Tuning an antibody against an AraC family regulator

The starting design is an antibody Fv modelled against an AraC family transcriptional regulator from Pedobacter, or possibly a single domain of it. It sits across a largely helical surface, with both chains touching the target. Every structure here is computed, and statements about binding describe the predicted quality of the interface, with no experiment behind them.

Target sequence: MKSVWDHITALHDHVLSHLDDRLSLTDLAKKFNISASTMRKQFQKQYHISLYRFIQQNRMEKALLLLREGKLTIGEVGVAVGYFEPANFTNAFIKYYGLSPKHANEIRLPNSAQAS

Starting design: VH: QVQLQQSDAELVKPGASVKISCKASGYDFTVDKMHWVKQKPEQGLEWIGYIFPRYDITKYNEKFKGKATLTADKSSSTAYMQLNSLTSEDSAVYFCKMTRPNYWGQGTTLTVSS VL: DIVMTQSQKFMSTSLGNRVSVTCKASQNVHGELAWFQQKPGQSPKTLIYSADFLHSGVPDRFTGSGSGTDFTLTINNVQSEDLAEYFCQQDDDAILTFGGGTKLEIK

A model of the two together, with the target as the first chain:
């Protein structure tokens, strides 16, 4: 990759395919060979959302779909989207949707669960 | 460019209800939460609640449960806040507010006067 | 609730000086912090979002800094039009909480 833009595009795609990882800023900066400050600033510039918020939004959207499928427990869904402590997943889900993961079937899905 | 355009100032009597509108333009307002904020003269800013149009979810500050009702019309890109059983304590400027993108409406002054 | 504290309610400065307005959150807000300017009789105007990103149309003499719980708005080369009240705000938990505000006087 030859530009900061290209590195951040690769970062964006990496996040989407690795939501179950820790995705720490330090580790991501090392992986993409850019400073944490540059990574954060360029991501916001390029995608108009903070890297932190982008990760949280995508994790929550995937979690809703997994909960609605009904094949995993709440704890298993949390792990599948990168939350290794069940309370942290539950709190993040409530912060994003305003209600507990237990009530995920009450959340109206847009366009038959098409994300974004 | 992003704009949040609120309805005009209201002068109403105690006990009445009012419905304040906030029309969004320049972005898709359904993809994130639309907040409402109260400001009285010489006082701080007070969060009332939000509506998340994409999922049809509302959340209220406990102080405003029963006082405020938040709705949205996706087809007109307009959010609404209804305030009921008005008293002089409800006299304030009310703002709609987005955080992503980060914009304020121009405010709607509500005066409750007997 | 996440409490946002602006310890200085009033600050006074002269044209051309640098001033810093501080804001402390009761817990980590993950950089989800904005700064607003409000002039008497006007709606708030966003200056900074995501802790350190300059909002469209805002002069670059405004800068944001900080992380975790401690945040600073810095105004370089203060101008007469900077006479206003400045507020911080977080939305990390989707609940908006606001600092109490800092009124800037220019002498």
């Amino acid at each position: 990759m030859k530009s900061v833009w290209d590195h951040i595009t690769a970062l964006h795609d990496h996040v989407l395919s690795h939501l179950d990882d820790r995705l720490s800023l330090t580790d991501l900066a090392k992986k993409f060979n850019i400073s944490a400050s540059t990574m954060r600033k360029q991501f916001q510039k390029q995608y108009h959302i903070s890297l932190y918020r982008f990760i949280q939004q995508n994790r929550m959207e995937k979690a809703l779909l997994l909960l609605r499928e009904g094949k995993l427990t709440i704890g298993e869904v949390g792990v599948a989207v990168g939350y290794f402590e069940p309370a942290n997943f539950t709190n993040a889900f409530i912060k994003y949707y305003g209600l507990s993961p237990k009530h995920a079937n009450e959340i109206r899905l847009p366009n038959s669960a098409q994300a974004s | 460019q992003v704009q949040l355009q609120q309805s005009d100032a209201e002068l109403v009597k105690p006990g009445a209800s009012v419905k304040i509108s906030c029309k969004a333009s320049g972005y898709d307002f359904t993809v994130d939460k639309m907040h409402w904020v109260k400001q009285k003269p010489e006082q701080g800013l007070e969060w009332i609640g939000y509506i998340f149009p994409r999922y049809d979810i509302t959340k209220y500050n406990e102080k405003f449960k029963g006082k405020a009702t938040l709705t949205a019309d996706k087809s007109s890109s307009t959010a609404y806040m209804q305030l009921n059983s008005l008293t002089s304590e409800d006299s304030a400027v009310y703002f709609c507010k987005m955080t992503r993108p980060n914009y304020w409406g121009q405010g709607t002054t509500l005066t409750v006067s007997s | 609730d996440i409490v946002m504290t602006q310890s200085q309610k009033f600050m006074s400065t002269s044209l051309g000086n640098r001033v810093s307005v501080t804001c402390k959150a009761s817990q980590n807000v993950h950089g989800e912090l904005a700064w607003f300017q409000q002039k008497p009789g006007q709606s708030p105007k966003t200056l900074i979002y995501s802790a350190d990103f300059l909002h469209s149309g805002v002069p670059d003499r405004f800068t944001g800094s900080g992380s975790g719980t401690d945040f600073t708005l810095t105004i370089n080369n203060v101008q007469s039009e900077d006479l206003a009240e400045y507020f911080c705000q977080q939305d990390d938990d989707a609940i908006l909480t606001f600092g109490g505000g800092t009124k800037l006087e220019i002498k």

Antibody residues carry H: for the heavy chain or L: for the light chain, and target residues have no prefix. Numbering runs sequentially along each chain instead of following an antibody scheme.

On the heavy side, CDR-H2 covers a hydrophobic patch. H:Y55 lies against L64, Y97, I107 and P110, with H:F52 on Y96 and H:I57 on Y97 and I107. Nearby, H:R54 forms a salt bridge with E61. On the light side, CDR-L2 meets the helix bearing R40, K41 and Q44, while CDR-L1 and CDR-L3 gather around Y52, R53 and K95. H:R100, in CDR-H3, also rests against R53. Each mutant is compared with the baseline, the best design up to that point.

The first mutant combines L:F53L in CDR-L2 with L:D92F in CDR-L3, and is predicted to weaken binding sharply. The leucine keeps the phenylalanine's contacts with K41 and Q44 but loses R40. At L:92, aspartate had a hydrogen bond to Y52 and salt bridges to R53 and K95, whereas phenylalanine merely leans on Y52. L:H30 loses its hydrogen bond to Y52 too. Removing an acid from such basic surroundings is a plausible cost, even though L:D91 picks up a salt bridge to R53, but the two substitutions cannot be judged separately.

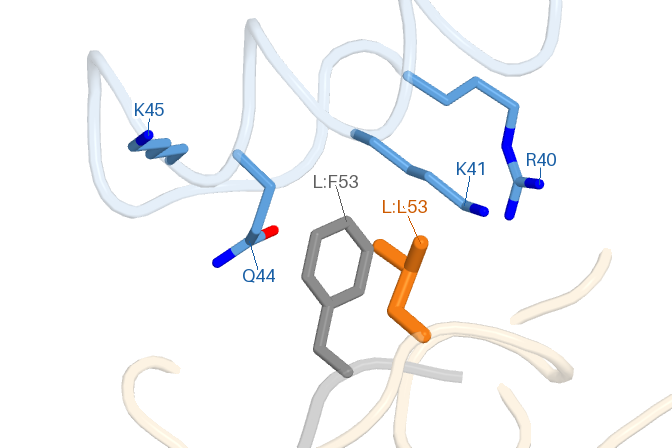
L:F53L beside R40, K41, Q44 and K45, with the old side chain in gray, the new one in orange and target residues in blue. In every panel, a dashed line is a polar contact in that particular model; a bond that most other predictions lack is treated as absent in the text.

H:R100S, in CDR-H3, is predicted to strengthen binding. The arginine pressed against R53, putting like charges together. Serine only grazes I49 and R53, and L:D91 now forms a salt bridge with R53. The gain probably comes from relieving repulsion, which would be worth more than the contact surrendered. This mutant becomes the baseline.

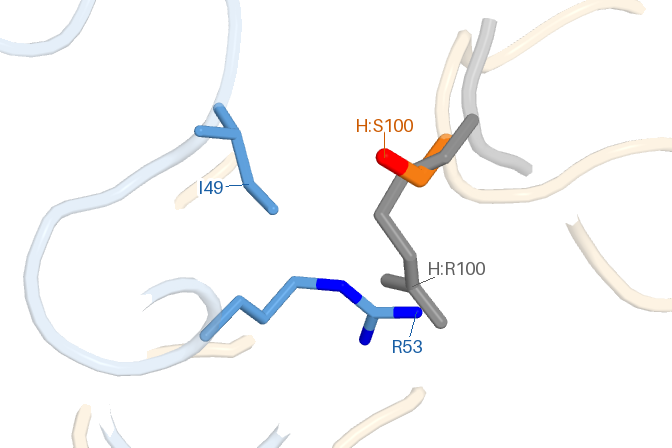
H:R100S with target residues I49 and R53.

Pairing H:Y55S with L:S50R is predicted to weaken binding greatly. In the baseline, the tyrosine spans L64, Y97, I107 and P110, and L:S50 in CDR-L2 has a backbone hydrogen bond with R40. The mutant cannot be placed on the target with any confidence, so there are no new contacts to interpret. Stripping a ring from the hydrophobic patch and adding positive charge near R40 could each do harm.

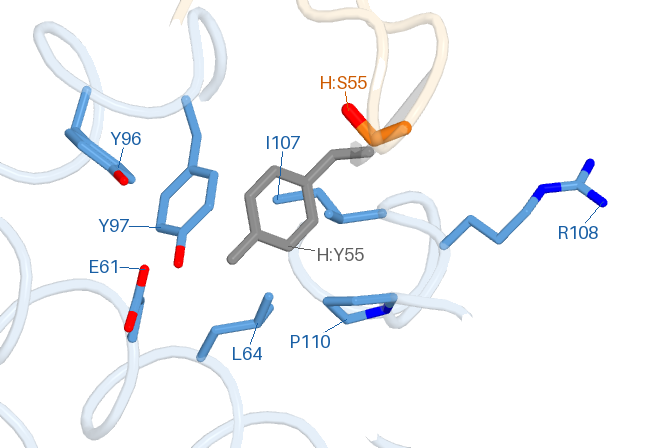
H:Y55S laid onto the baseline's pose, among L64, Y97, I107, P110 and their neighbours.

With L:H30S in CDR-L1, predicted binding weakens. Histidine both rests against Y52 and hydrogen bonds to it, while serine hardly reaches it. Contacts also slip elsewhere, including H:I57 with I107 and L:F53 with Q44. Serine can form hydrogen bonds too, so it is probably the histidine's reach and flat ring that matter.

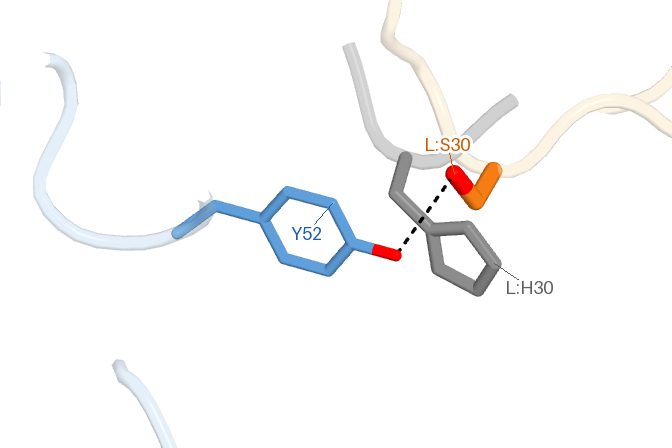
L:H30S next to Y52.

The next mutant carries H:F52L and L:A94V, and a large weakening of binding is predicted. In CDR-H2, leucine retains only a trace of the phenylalanine's contact with Y96. In CDR-L3, valine settles against K95, which alanine only brushed, but neighbouring L:D93 loses its own contact with that lysine. The lost pairing of aromatic rings is a reasonable suspect, although the valine may share the blame.

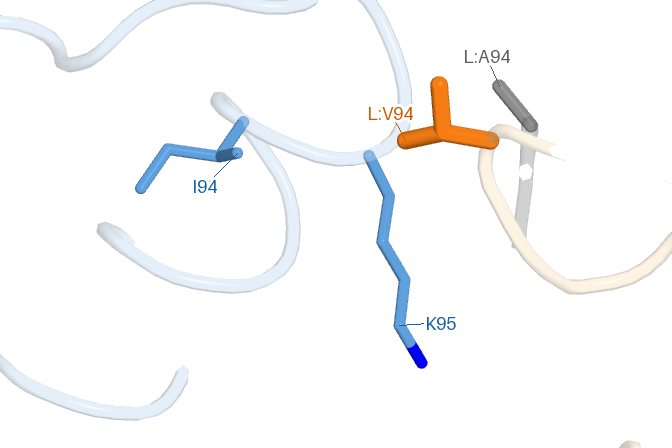
L:A94V with target residues I94 and K95.

H:Y55M together with H:S100W is also predicted to weaken binding substantially. Methionine keeps the tyrosine's contacts with Y97, I107 and P110 but misses L64. Tryptophan adds a good deal that serine lacked, lying against H48, I49 and R53 and hydrogen bonding to the H48 backbone. Meanwhile L:E32 loses its close packing with R53, and H:K74 comes near the similarly charged R108. A thinner cover on the patch or crowding around R53 might outweigh the additions. More contact does not guarantee a better design.

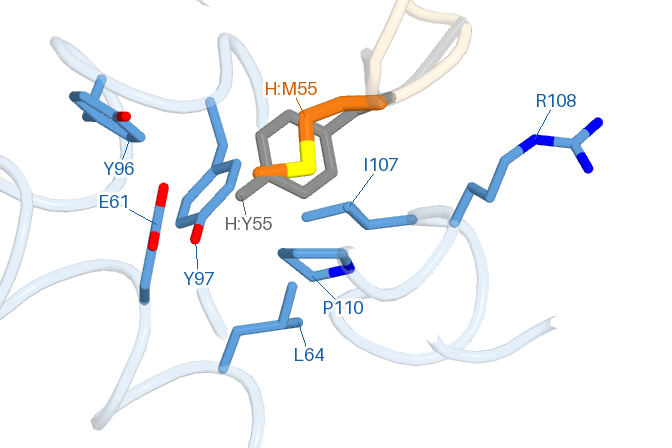
H:Y55M amid L64, Y97, I107, P110 and nearby target residues.

L:A94N on its own leaves predicted binding essentially unchanged. Asparagine turns the alanine's faint contact with K95 into a hydrogen bond to its backbone. However, L:E32 no longer lies snugly against R53, and L:D91 loses a backbone hydrogen bond with it. The gain and losses may simply cancel, and the baseline keeps its alanine.

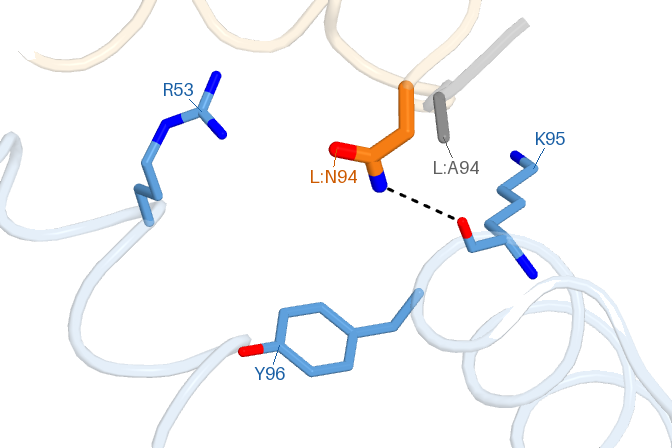
L:A94N near R53, K95 and Y96.

The combination of L:Y49I and L:D91E is predicted to strengthen binding. L:49 is a framework position just before CDR-L2, where isoleucine touches Q44 as tyrosine did. In CDR-L3, glutamate keeps the aspartate's backbone hydrogen bond with R53 but gives up the salt bridge. Those direct contacts do not explain an improvement. Elsewhere, H:T99 gains a hydrogen bond to R53 and L:F53 reaches K45, so the interface may have settled into a better fit. Both substitutions enter the baseline, with no way to divide the credit.

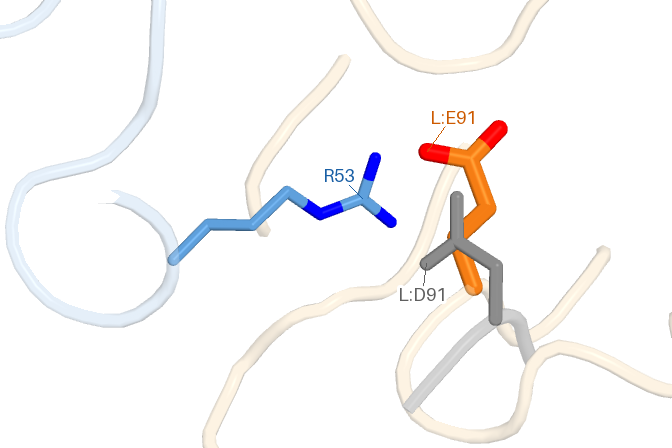
L:D91E beside R53.

Two conservative substitutions, H:I57V and L:D92E, make little difference to predicted binding. Valine is one carbon smaller than isoleucine, and trades firm contact with Y97 and I107 for a light touch on Y97 and G98. The longer glutamate keeps the salt bridge to K95 and adds both packing and a hydrogen bond with Y52. A loss on one chain may offset a gain on the other, or both may be minor. Neither is kept.

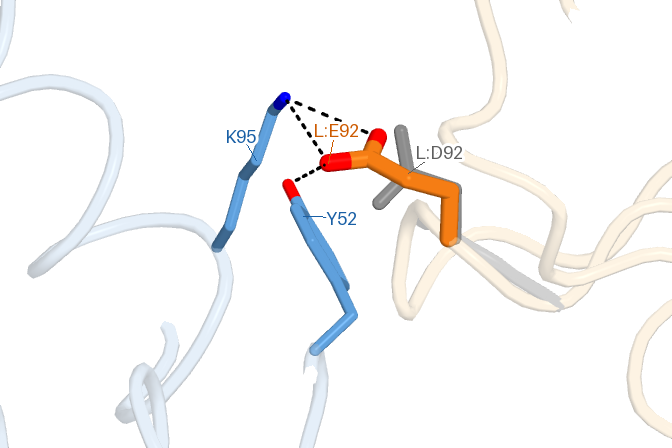
L:D92E with Y52 and K95.

Introducing H:Y55K and L:E32R is predicted to weaken binding, and the antibody adopts a different pose. The tyrosine had covered the hydrophobic patch, while L:E32 in CDR-L1 had a hydrogen bond to the target's S50, contact with Y52 and a salt bridge to R53. Now the lysine pairs with D13 and touches L16, and the arginine pairs with D20 and D21. The positive charges seem ill suited to the original site, and their new acidic partners do not make up for leaving it.

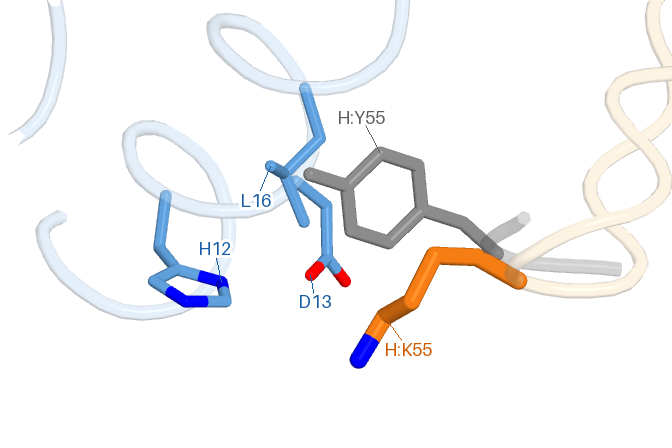
H:Y55K near H12, D13 and L16, with the baseline binder laid onto the mutant's pose.

Next come H:Y50W and L:A94N, which together are predicted to strengthen binding. The tyrosine in CDR-H2 only skimmed Y96, Y97 and G98, whereas the broader tryptophan rests on Y97 and G98. Asparagine again bonds to the K95 backbone and this time to R53 as well, while H:T99 loses its bond to R53. Since L:A94N alone was neutral, it is tempting to credit the tryptophan. But that test used an earlier baseline, and the asparagine does more here, so either or both may contribute. The pair is carried forward.

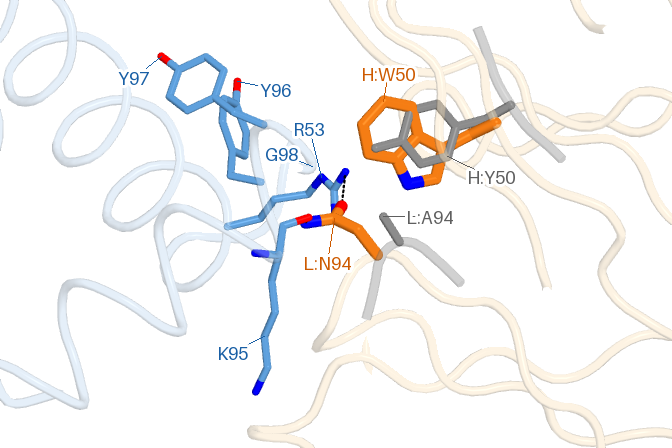
H:Y50W and L:A94N with R53, K95, Y96, Y97 and G98.

Weaker binding is predicted for H:F52T. In the current baseline, phenylalanine touches both Y96 and Y97, and the small threonine makes no lasting contact with the target. L:E32 regains packing against R53, evidently without compensating. This single substitution supports what the leucine mutant suggested, that H:52 benefits from a ring able to reach the target's tyrosines.

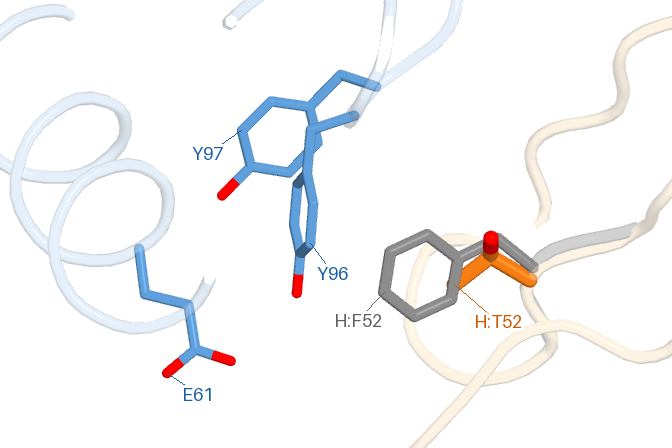
H:F52T near E61, Y96 and Y97.

In CDR-L2, L:S50R with L:D52T is predicted to weaken binding severely. The serine had a backbone hydrogen bond with R40 and a hydrogen bond to Q44, and arginine replaces these with a contact on the target's S50. The aspartate had a salt bridge to R40 and lay against K41, while threonine holds on to neither. The loop loses an acid and gains a base opposite a positively charged helix, a likely mismatch. Both mutants containing L:S50R fare badly, though neither isolates it.

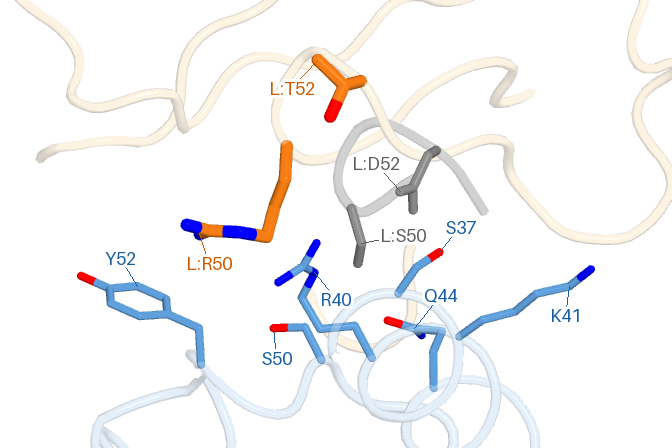
L:S50R and L:D52T with R40, K41, Q44, S50 and neighbouring target residues.

Changing H:W50F and H:F52R together is predicted to weaken binding. Phenylalanine at H:50 gives up the tryptophan's seat on Y97 and G98 and only grazes K95 and Y96. Arginine at H:52 touches Y96 and bonds to its backbone but loses Y97. H:K33 drops its own bond to the Y96 backbone, and L:N94 loses its bonds to R53 and K95. Although L:E91 gains a salt bridge to R53, the reduced aromatic cover and disrupted hydrogen bonds probably count for more.

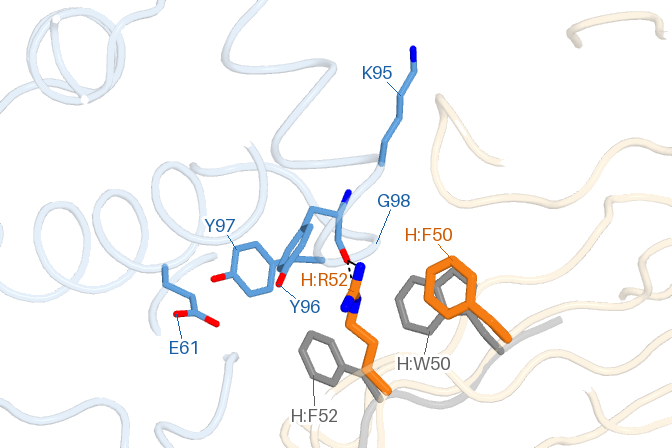
H:W50F and H:F52R with E61, K95, Y96, Y97 and G98.

H:R54N, in CDR-H2, has no appreciable effect on predicted binding. Asparagine loses the arginine's salt bridge to E61 but stays against P110. That charge pair apparently contributes little, perhaps because water competes well for both partners. The baseline retains arginine.

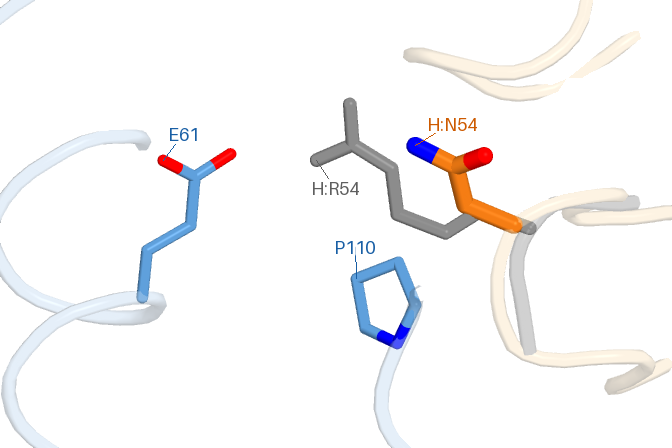
H:R54N beside E61 and P110.

The best design overall carries H:Y50W, H:R100S, L:Y49I, L:D91E and L:A94N. It is predicted to bind much more strongly than the starting design, and its interface is modelled with confidence.

Final design: VH: QVQLQQSDAELVKPGASVKISCKASGYDFTVDKMHWVKQKPEQGLEWIGWIFPRYDITKYNEKFKGKATLTADKSSSTAYMQLNSLTSEDSAVYFCKMTSPNYWGQGTTLTVSS VL: DIVMTQSQKFMSTSLGNRVSVTCKASQNVHGELAWFQQKPGQSPKTLIISADFLHSGVPDRFTGSGSGTDFTLTINNVQSEDLAEYFCQQEDDNILTFGGGTKLEIK

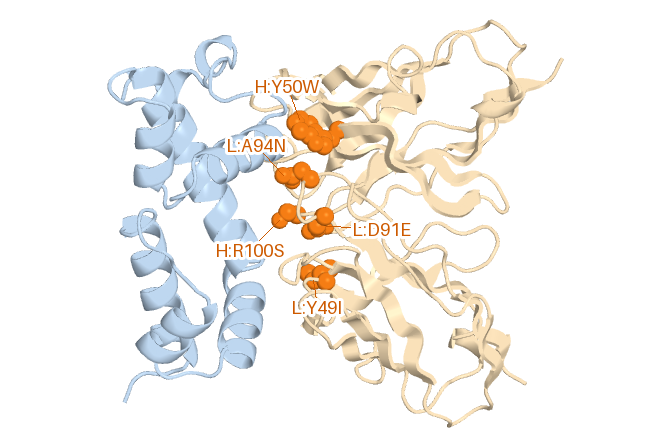
The whole final complex, with the target in pale blue, the binder in pale orange and side chains that differ from the start as orange spheres.

Against this target, the predictions favor large aromatic side chains in CDR-H2: tryptophan at H:50 over Y97 and G98, phenylalanine at H:52 against Y96 and Y97, and tyrosine at H:55 across L64, Y97, I107 and P110. They also favor histidine at L:30 against Y52. The evidence is most direct for H:52 and L:30, since H:50 and H:55 were only changed alongside other positions.

The basic parts of the site appear to suit acidic and neutral polar partners. These include L:S50 and L:D52 at the R40 helix, L:E32 and an acid at L:92 around Y52, and L:N94 between R53 and K95. In the final model, H:D32 supplies a salt bridge to R53, and a small, uncharged serine is favored at H:100 nearby. H:54 tolerates losing its charge, and modest changes at H:57 and L:92 are tolerated together. What the predictions discourage is replacing the contacting rings with smaller or nonaromatic side chains, stripping acids from the light chain loops, and adding positive charge opposite R40 or R53.